The target was an amidohydrolase from Planctomycetota, possibly just one domain of the enzyme. Its binding site was mostly helical, with a hydrophobic patch, several basic side chains and an acidic stretch running into a loop. The binder was an antibody Fv, numbered here sequentially along each chain.

Target sequence: MVEANDVERRITEELAHAWMVRTFVKHSPEAEDFPELMQVVRTIFDCSRAIEAREGNPEAMVAMLKKKLSKLRRAAEQFREDAPKASTHTNFVQAVISLDACIASLGRLAEVEIANLADSMGSADATPS

Starting binder: VH: EVQLVQSGAEVKKPGESLKISCKASGYTFTGYWIGWVRQMPGKGLEWMGIIYVGNSDTRYSPSFQGQVTISADKSISTAYLQWSSLKASDTAMYYCARLGLFYAAFAYWGQGTLVTVSS VL: DIQMTQSPSSLSASVGDRVTITCQASQDIEYHLNWYQQKPGKAPKLLIYDVDDLETGVPSRFSGSGSGTDFTLTISSLQPEDIATYYCQQTYDTNSWTFGQGTKVEIK

Structure prediction before any mutation:
């Protein structure tokens, strides 16, 4: 169980890191010559926007993360295949590693059960507050 | 749902003070930048400035520096735009807008507050 | 201040026409260029972030391109609901987030 504020903060932090990866890729010279790289750029944008729209409501934010996770994973897989075709720069190797780490962390956060006051009060069972 | 709800229309005289509000809901108010945009009648959009609510970091367009004050009250999730002394040229529609979480664009907009300043 | 100049100031086109709006910055702003749509009597709405990222729900007939000082918004097939004024905005300098003067798009 993770506290509601903590789960939103952790999702936000991982999305912020993924956003920096997309920014690097989007503005790279490689994206001009290898436009397939723009798929991961677009997917991170769309998924981050959808999840952000639920920020402030932890259950809704986690639910939206769960809904978008398969798209994020497919995009990271495609980026892992495309990056070495597009560039031999070490920065692209590092971008793949960084995005994979972000997606793995988001995957774990999507499985977190959010603690709430009703659950913490469940051991008191007959005493509503 | 992210919502920005602005205070109602104002009719004022030159020299009067004014503070208009932008009430935010549906997100963590302190985690975002809020900006103000002026639109004079029949004219385009003018960026006035922005505030990061969490630490009150406030940036003004040079055209508006010293002309208005941008502020926020965290306790009621409300941003403000205020004048100490209105001029007839302040007659305009004023919008508040929130930036995206990671990107510098106004993703959400208030409905606008019409301010009319006339003798 | 970074000045943003849009062309044309207004245009009139038929449904189905390709519409192109340009925006020129007074200095290199890299990719820090957004597009907004404002329908009559409504608040503006983010259309495109960072040159070419379409906001959620924006139809694919809208696209953006450019870098540096010259940027373009394209509507591939104009629709009646696209009647609006379109604004570019640079966000390169956090002390000077200037808008272009706007381009009014009407249907013939």
């Amino acid at each position: 169980m993770v506290e509601a504020n903590d789960v939103e903060r952790r999702i936000t932090e991982e999305l912020a890191h993924a956003w920096m990866v997309r920014t690097f890729v989007k503005h790279s010279p490689e994206a001009e010559d290898f436009p397939e790289l723009m798929q991961v750029v677009r997917t991170i944008f769309d998924c981050s926007r959808a999840i952000e729209a639920r920020e402030g409501n932890p259950e809704a934010m986690v639910a939206m993360l769960k809904k978008k996770l398969s798209k994020l994973r497919r995009a990271a897989e495609q980026f892992r295949e495309d990056a070495p075709k597009a560039s031999t720069h070490t920065n692209f190797v590092q971008a793949v590693i960084s995005l994979d780490a972000c997606i793995a962390s988001l995957g774990r956060l999507a499985e977190v059960e959010i603690a709430n006051l009703a659950d913490s009060m469940g051991s008191a069972d007959a005493t509503p507050s | 749902e992210v919502q920005l709800v602005q205070s109602g229309a104002e009719v004022k005289k030159p020299g009067e003070s004014l503070k208009i509000s932008c009430k935010a809901s549906g997100y963590t108010f302190t985690g975002y930048w809020i900006g103000w945009v002026r639109q004079m009648p029949g004219k385009g959009l003018e960026w006035m400035g922005i505030i990061y609510v969490g630490n009150s970091d406030t940036r003004y367009s040079p055209s508006f520096q010293g002309q208005v004050t941008i502020s926020a009250d965290k306790s009621i999730s409300t941003a403000y735009l205020q004048w100490s002394s209105l001029k007839a040229s302040d007659t305009a529609m004023y919008y508040c807008a929130r930036l995206g979480l990671f990107y510098a664009a106004f993703a959400y907009w208030g409905q606008g507050t019409l301010v009319t300043v006339s003798s | 201040d970074i000045q943003m100049t849009q062309s044309p100031s207004s245009l009139s086109a038929s449904v189905g026409d390709r519409v192109t709006i340009t925006c020129q910055a007074s200095q290199d702003i890299e990719y820090h260029l957004n597009w907004y749509q404002q329908k009559p009597g409504k608040a503006p709405k983010l259309l495109i972030y960072d040159v070419d990222d379409l906001e959620t729900g924006v139809p694919s007939r809208f696209s953006g391109s450019g870098s540096g000082t010259d940027f373009t918004l394209t509507i591939s097939s104009l629709q009646p609901e696209d009647i609006a004024t379109y604004y570019c905005q640079q966000t390169y300098d956090t002390n000077s987030w200037t808008f272009g003067q706007g381009t009014k798009v009407e249907i013939k």

At the outset, the binder's heavy-chain CDR3 covered the target's L15, A16 and W19, while other heavy-chain residues met the target's E52 and E55. The acidic light-chain CDR2 faced the target's R22, K26 and R49. All structures and binding outcomes described here were computed, and none was measured.

## Step 1: heavy-chain F102

The variant with F to L at heavy-chain position 102 probably fell far below the running best, the starting design, in affinity. The phenylalanine had rested against the target's L15, A16, W19 and S48, with a backbone hydrogen bond to W19. With leucine, the complex could not be modelled reliably. Although also hydrophobic, leucine presumably lacked the broad, flat surface this patch needed.

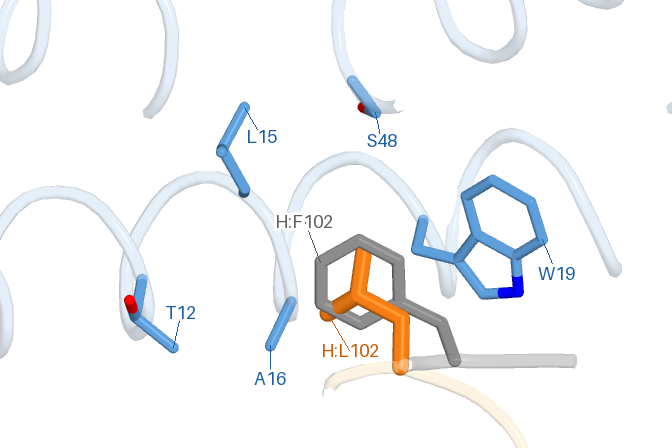
Heavy-chain F to L at position 102 beside target T12, L15, A16, W19 and S48, with the old side chain in gray, the new in orange and target residues in blue. The close-ups each come from a single predicted structure, whose polar contacts are dashed; the text counts only contacts that most of the models share.

## Step 2: heavy-chain Y27

With Y to N at heavy-chain position 27, the complex was likely about as tight as with the running best. The tyrosine had only grazed the target's E55 and G56, and asparagine grazed E55. Heavy-chain T28 and Y32 each lost a hydrogen bond to target E55, while heavy-chain E1, V2 and G26 gained contacts with that loop. The changes apparently cancelled, and the mutation was not kept.

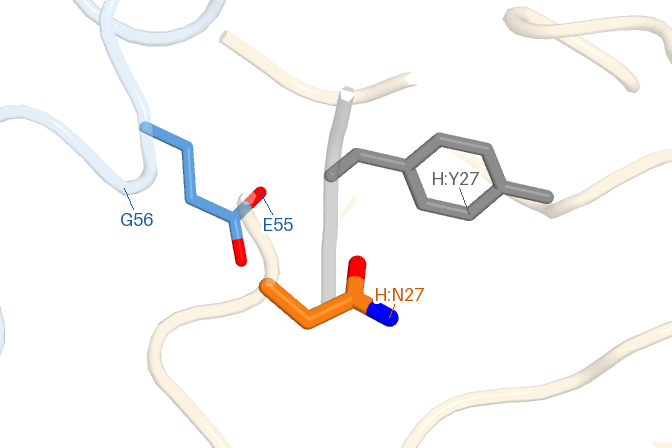
Heavy-chain Y to N at position 27, near target E55 and G56.

## Step 3: heavy-chain T28

Once T became D at heavy-chain position 28, the predicted interaction was severely undermined. The threonine had hydrogen-bonded to the target's E55 through both backbone and side chain. No dependable model emerged for the variant. Aspartate replaces a hydroxyl donor with a negative charge, which the target's glutamate would plausibly repel.

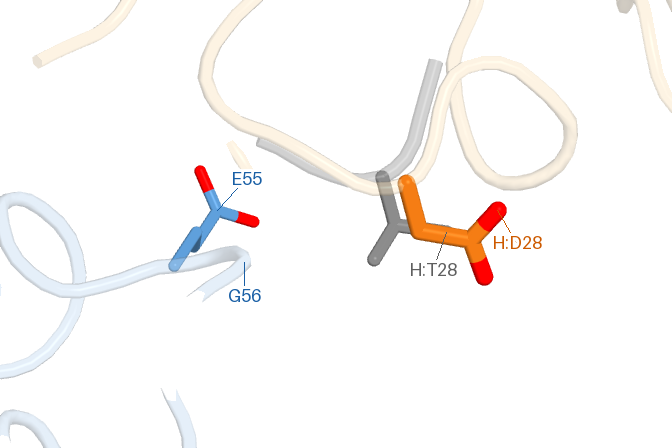
Heavy-chain T to D at position 28, near target E55 and G56.

## Step 4: heavy-chain R98

Changing R to Y at heavy-chain position 98 sharply decreased predicted affinity. The arginine had formed a salt bridge with the target's E52, and without it the binder could not be placed with confidence. Losing a positive charge beside an acidic surface may have mattered, as may fitting a rigid ring at the base of CDR3.

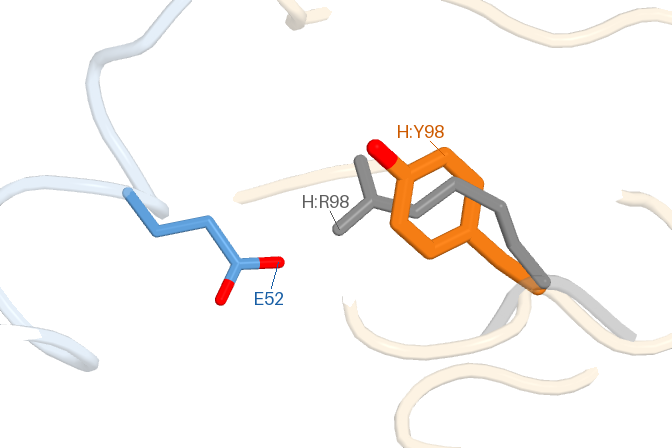
Heavy-chain R to Y at position 98 near target E52, with the variant overlaid on the earlier design's pose.

## Step 5: light-chain L54

Set against the running best, the variant with L to P at light-chain position 54 was essentially indistinguishable in predicted binding. Leucine had brushed the target's R42 and F45, and proline still brushed F45. There seemed to be little side-chain contact to lose, and leucine stayed.

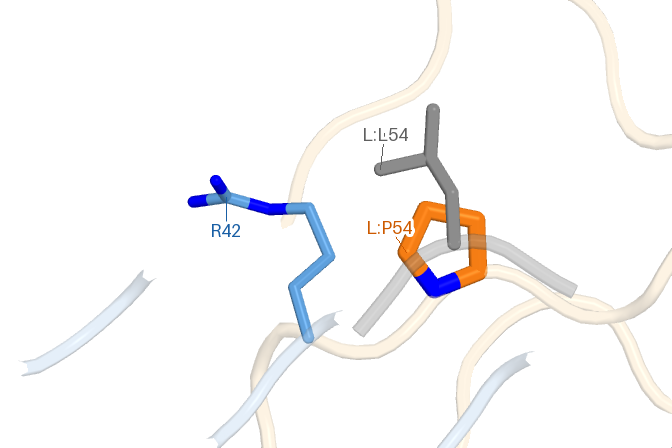
Light-chain L to P at position 54, near target R42.

## Step 6: light-chain D50

The variant with D to N at light-chain position 50 was predicted to engage the target far less strongly than the running best. The aspartate had made a salt bridge and a backbone hydrogen bond with the target's K26, plus a hydrogen bond with H27. The variant yielded no trustworthy complex. Asparagine is nearly the same shape but neutral, which pointed to charge as the important property.

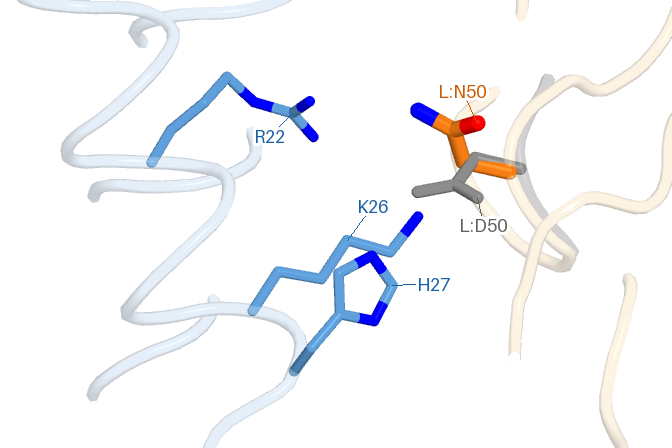
Light-chain D to N at position 50 near target R22, K26 and H27, with the variant overlaid on the earlier design's pose.

## Step 7: light-chain D52

With D to E at light-chain position 52, affinity probably sank far below that of the running best. The aspartate had formed another salt bridge to the target's K26. Glutamate preserved the charge, yet its complex could not be modelled with confidence. Its extra methylene may have pushed the carboxylate too far into an already acidic cluster around the lysine.

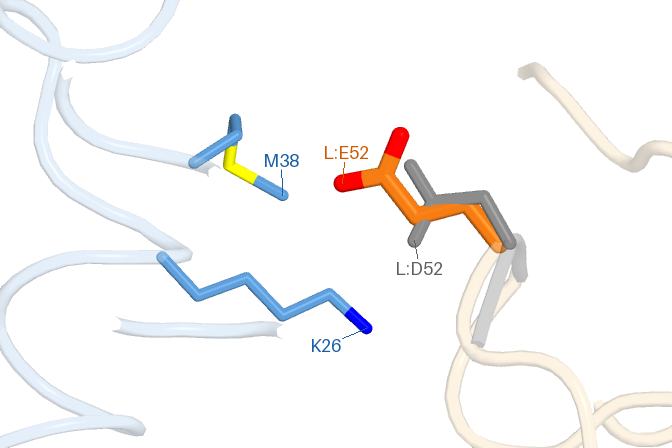
Light-chain D to E at position 52 near target K26 and M38, with the variant overlaid on the earlier design's pose.

## Step 8: heavy-chain L101

The complex bearing L to Y at heavy-chain position 101 was likely much looser than with the running best. Leucine had lain against the target's T12 and E52, its backbone hydrogen-bonding to E52. The variant had no well-defined binding position. Perhaps the larger ring displaced the loop that also carried heavy-chain F102.

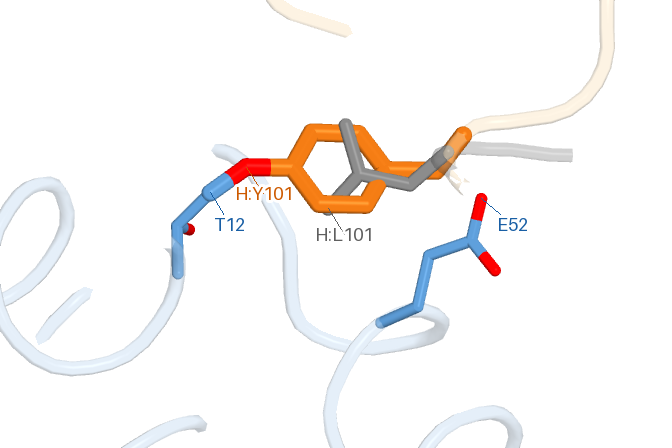
Heavy-chain L to Y at position 101, near target T12 and E52.

## Step 9: light-chain Y31

Once Y became H at light-chain position 31, the predicted interaction was strengthened. Tyrosine had simply leaned against the target's H27, whereas histidine kept that contact and added a hydrogen bond to it. The smaller ring, whose nitrogens can donate or accept hydrogen bonds, probably suited this polar partner better. This variant became the running best.

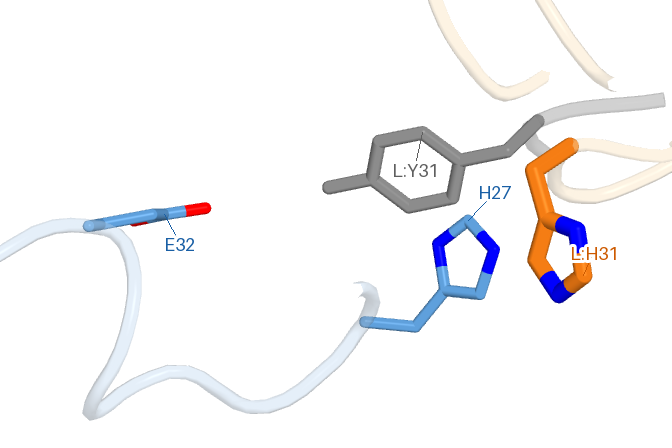
Light-chain Y to H at position 31, near target H27 and E32.

## Step 10: light-chain Y49

Changing Y to Q at light-chain position 49 decreased predicted affinity. This framework tyrosine had touched both W19 and F45 of the target, but glutamine reached only F45. A flexible, polar side chain was probably a poor substitute for a ring spanning two aromatic partners, so tyrosine was retained.

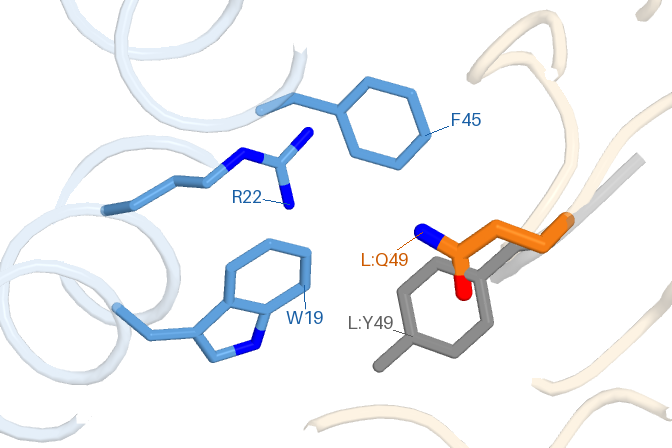
Light-chain Y to Q at position 49, near target W19, R22 and F45.

## Step 11: light-chain D52

Compared with the running best, the variant with D to S at light-chain position 52 showed superior predicted binding. The salt bridge to the target's K26 became a hydrogen bond, and heavy-chain Y103 gained packing and a hydrogen bond with target E52. Together with step 7, this suggested that a short polar side chain mattered more here than charge, perhaps because light-chain D50 and D53 already paired with K26. The mutation was carried forward.

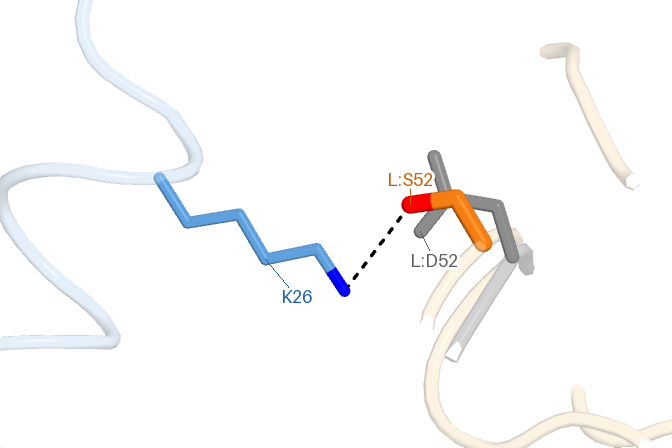
Light-chain D to S at position 52, near target K26.

## Step 12: heavy-chain Y103

The variant with Y to P at heavy-chain position 103 was predicted to engage the target more strongly than the running best, and replaced it. Tyrosine had contacted the target's W19, R49 and E52, hydrogen-bonding to the latter two. Proline gave up those bonds and nestled against target W19 and F45.

The surroundings shifted too. Heavy-chain F102 gained contact with target T12, which heavy-chain L101 lost, and a backbone hydrogen bond to target E52. Heavy-chain Y32 moved its hydrogen bond from target E55 to E52, and heavy-chain R98 lost its salt bridge. Proline may have helped by stiffening the loop while presenting a nonpolar ring to the aromatic patch.

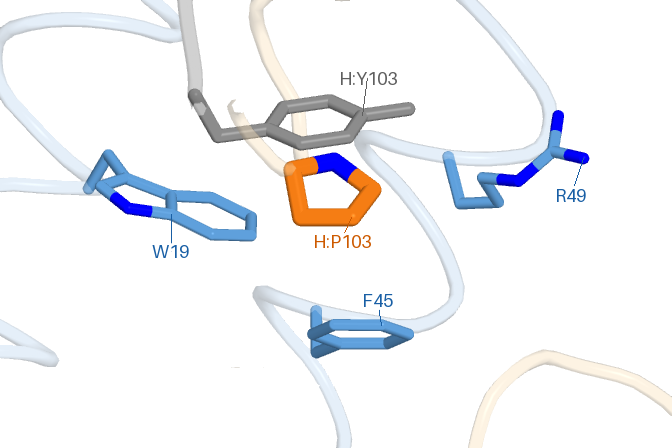
Heavy-chain Y to P at position 103 near target W19, F45 and R49, with the old binder overlaid on the new pose.

## Step 13: heavy-chain G100

With G to V at heavy-chain position 100, affinity probably dropped far below that of the running best. Glycine had made only glancing contact with the target's E52, so contacts alone did not explain why the variant lacked a reliable model. A branched side chain may have had no room, or the loop may have needed glycine's backbone freedom.

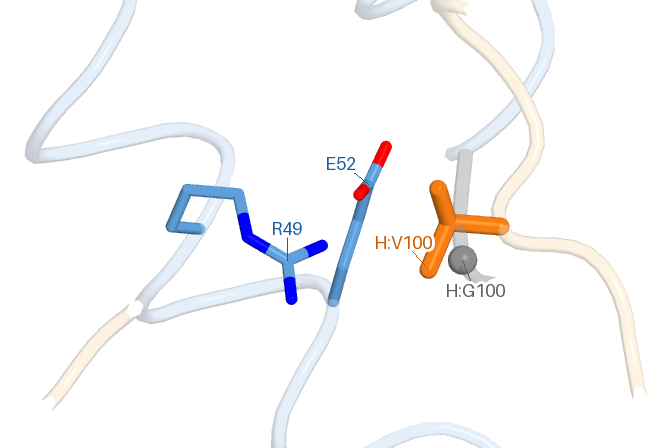
Heavy-chain G to V at position 100, near target R49 and E52.

## Step 14: light-chain D50

The complex bearing D to E at light-chain position 50 was likely no different in strength from the running best. Glutamate preserved the bonds to the target's K26 and H27 and added packing against H27, while light-chain S52 lost its hydrogen bond to K26. Extra length thus seemed tolerable here as long as the charge remained. Aspartate was kept.

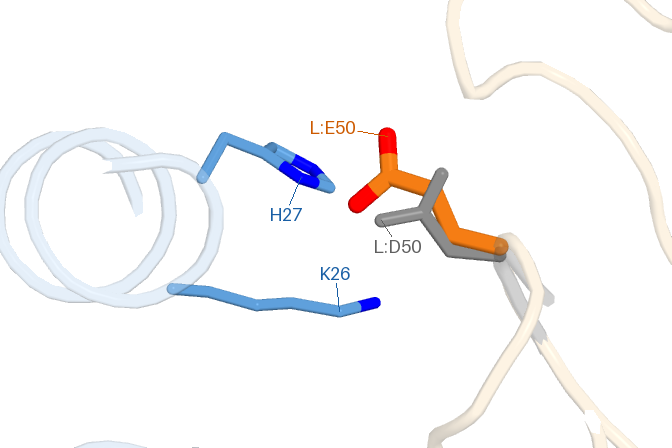
Light-chain D to E at position 50, near target K26 and H27.

## Step 15: light-chain E55

Once E became L at light-chain position 55, the predicted interaction was weakened. The glutamate had lain against the target's R49 in a salt bridge, whereas leucine touched target F45 instead. Heavy-chain Y108 also lost its packing against R49, and heavy-chain T28 and Y32 each lost a hydrogen bond. New contacts, including salt bridges from heavy-chain R98 to the target's E52 and E55, apparently did not compensate. Leaving R49 without its acidic partner was a plausible cause, and glutamate stayed.

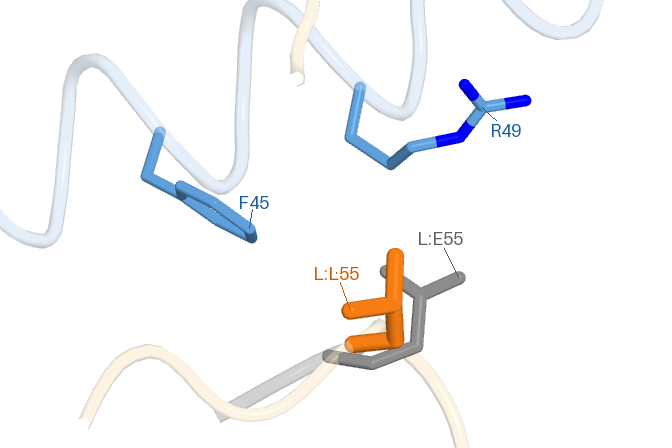
Light-chain E to L at position 55, near target F45 and R49.

## Step 16: light-chain L54

Changing L to G at light-chain position 54 did not appreciably alter predicted affinity. By now this residue made a backbone hydrogen bond to the target's R42, which glycine preserved. As with proline earlier, the side chain seemed to matter little, and the running best was unchanged.

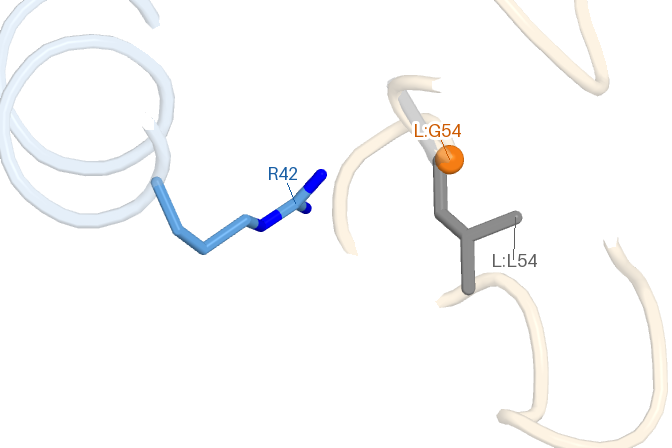
Light-chain L to G at position 54, near target R42.

## Step 17: light-chain D50

Against the running best, the variant with D to S at light-chain position 50 was far inferior in predicted binding. Aspartate had held the target's K26 and H27, but serine gave no credible complex. Both neutral replacements had fared badly while glutamate was tolerated, suggesting that this position supplied an essential counter-charge to K26.

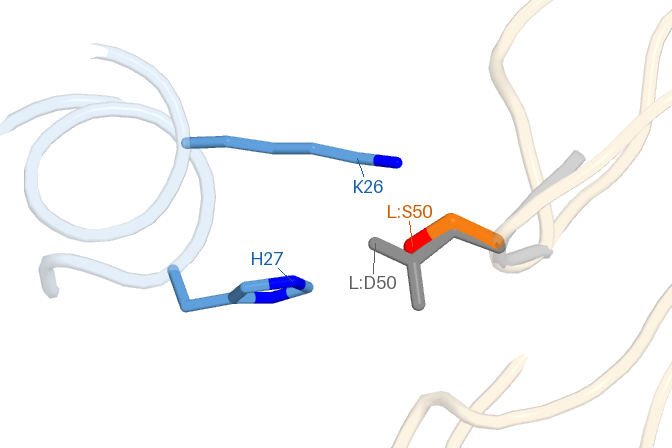
Light-chain D to S at position 50 near target K26 and H27, with the variant overlaid on the earlier design's pose.

## What this target wanted

The best design overall came from step 12. It combined Y to H at light-chain position 31, D to S at light-chain position 52 and Y to P at heavy-chain position 103. Its interface was modelled with confidence, and it was predicted to bind far better than the starting design.

Final binder: VH: EVQLVQSGAEVKKPGESLKISCKASGYTFTGYWIGWVRQMPGKGLEWMGIIYVGNSDTRYSPSFQGQVTISADKSISTAYLQWSSLKASDTAMYYCARLGLFPAAFAYWGQGTLVTVSS VL: DIQMTQSPSSLSASVGDRVTITCQASQDIEHHLNWYQQKPGKAPKLLIYDVSDLETGVPSRFSGSGSGTDFTLTISSLQPEDIATYYCQQTYDTNSWTFGQGTKVEIK

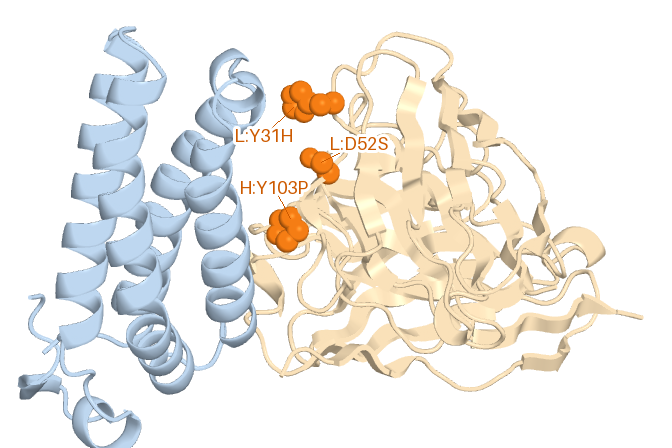
The whole final complex, with the target in pale blue, the binder in pale orange and side chains that differ from the start as orange spheres.

The predictions favored covering the target's hydrophobic patch with rings: heavy-chain F102 against L15, A16 and W19, and heavy-chain P103 and light-chain Y49 against W19 and F45. Beside them, heavy-chain G100 and L101 fared much better than bulkier replacements.

Opposite the target's basic residues, they favored acids at light-chain position 50 for K26 and position 55 for R49. Light-chain D53 also paired with target R22 and K26, but was never varied. Light-chain position 52 did best with a small, neutral hydroxyl, and position 31 with a histidine able to hydrogen-bond to target H27. Facing the target's E52 and E55, the models retained hydrogen bonds from heavy-chain T28, Y32 and the CDR3 backbone. Heavy-chain R98 was preferred to tyrosine, although its salt bridge was absent from the final model. Heavy-chain position 27 and light-chain position 54 tolerated the changes tried.

The predictions argued against removing the rings at heavy-chain 102 or light-chain 49, enlarging heavy-chain 100 or 101, placing an acid at heavy-chain 28, lengthening light-chain 52, or neutralizing light-chain 50 or 55.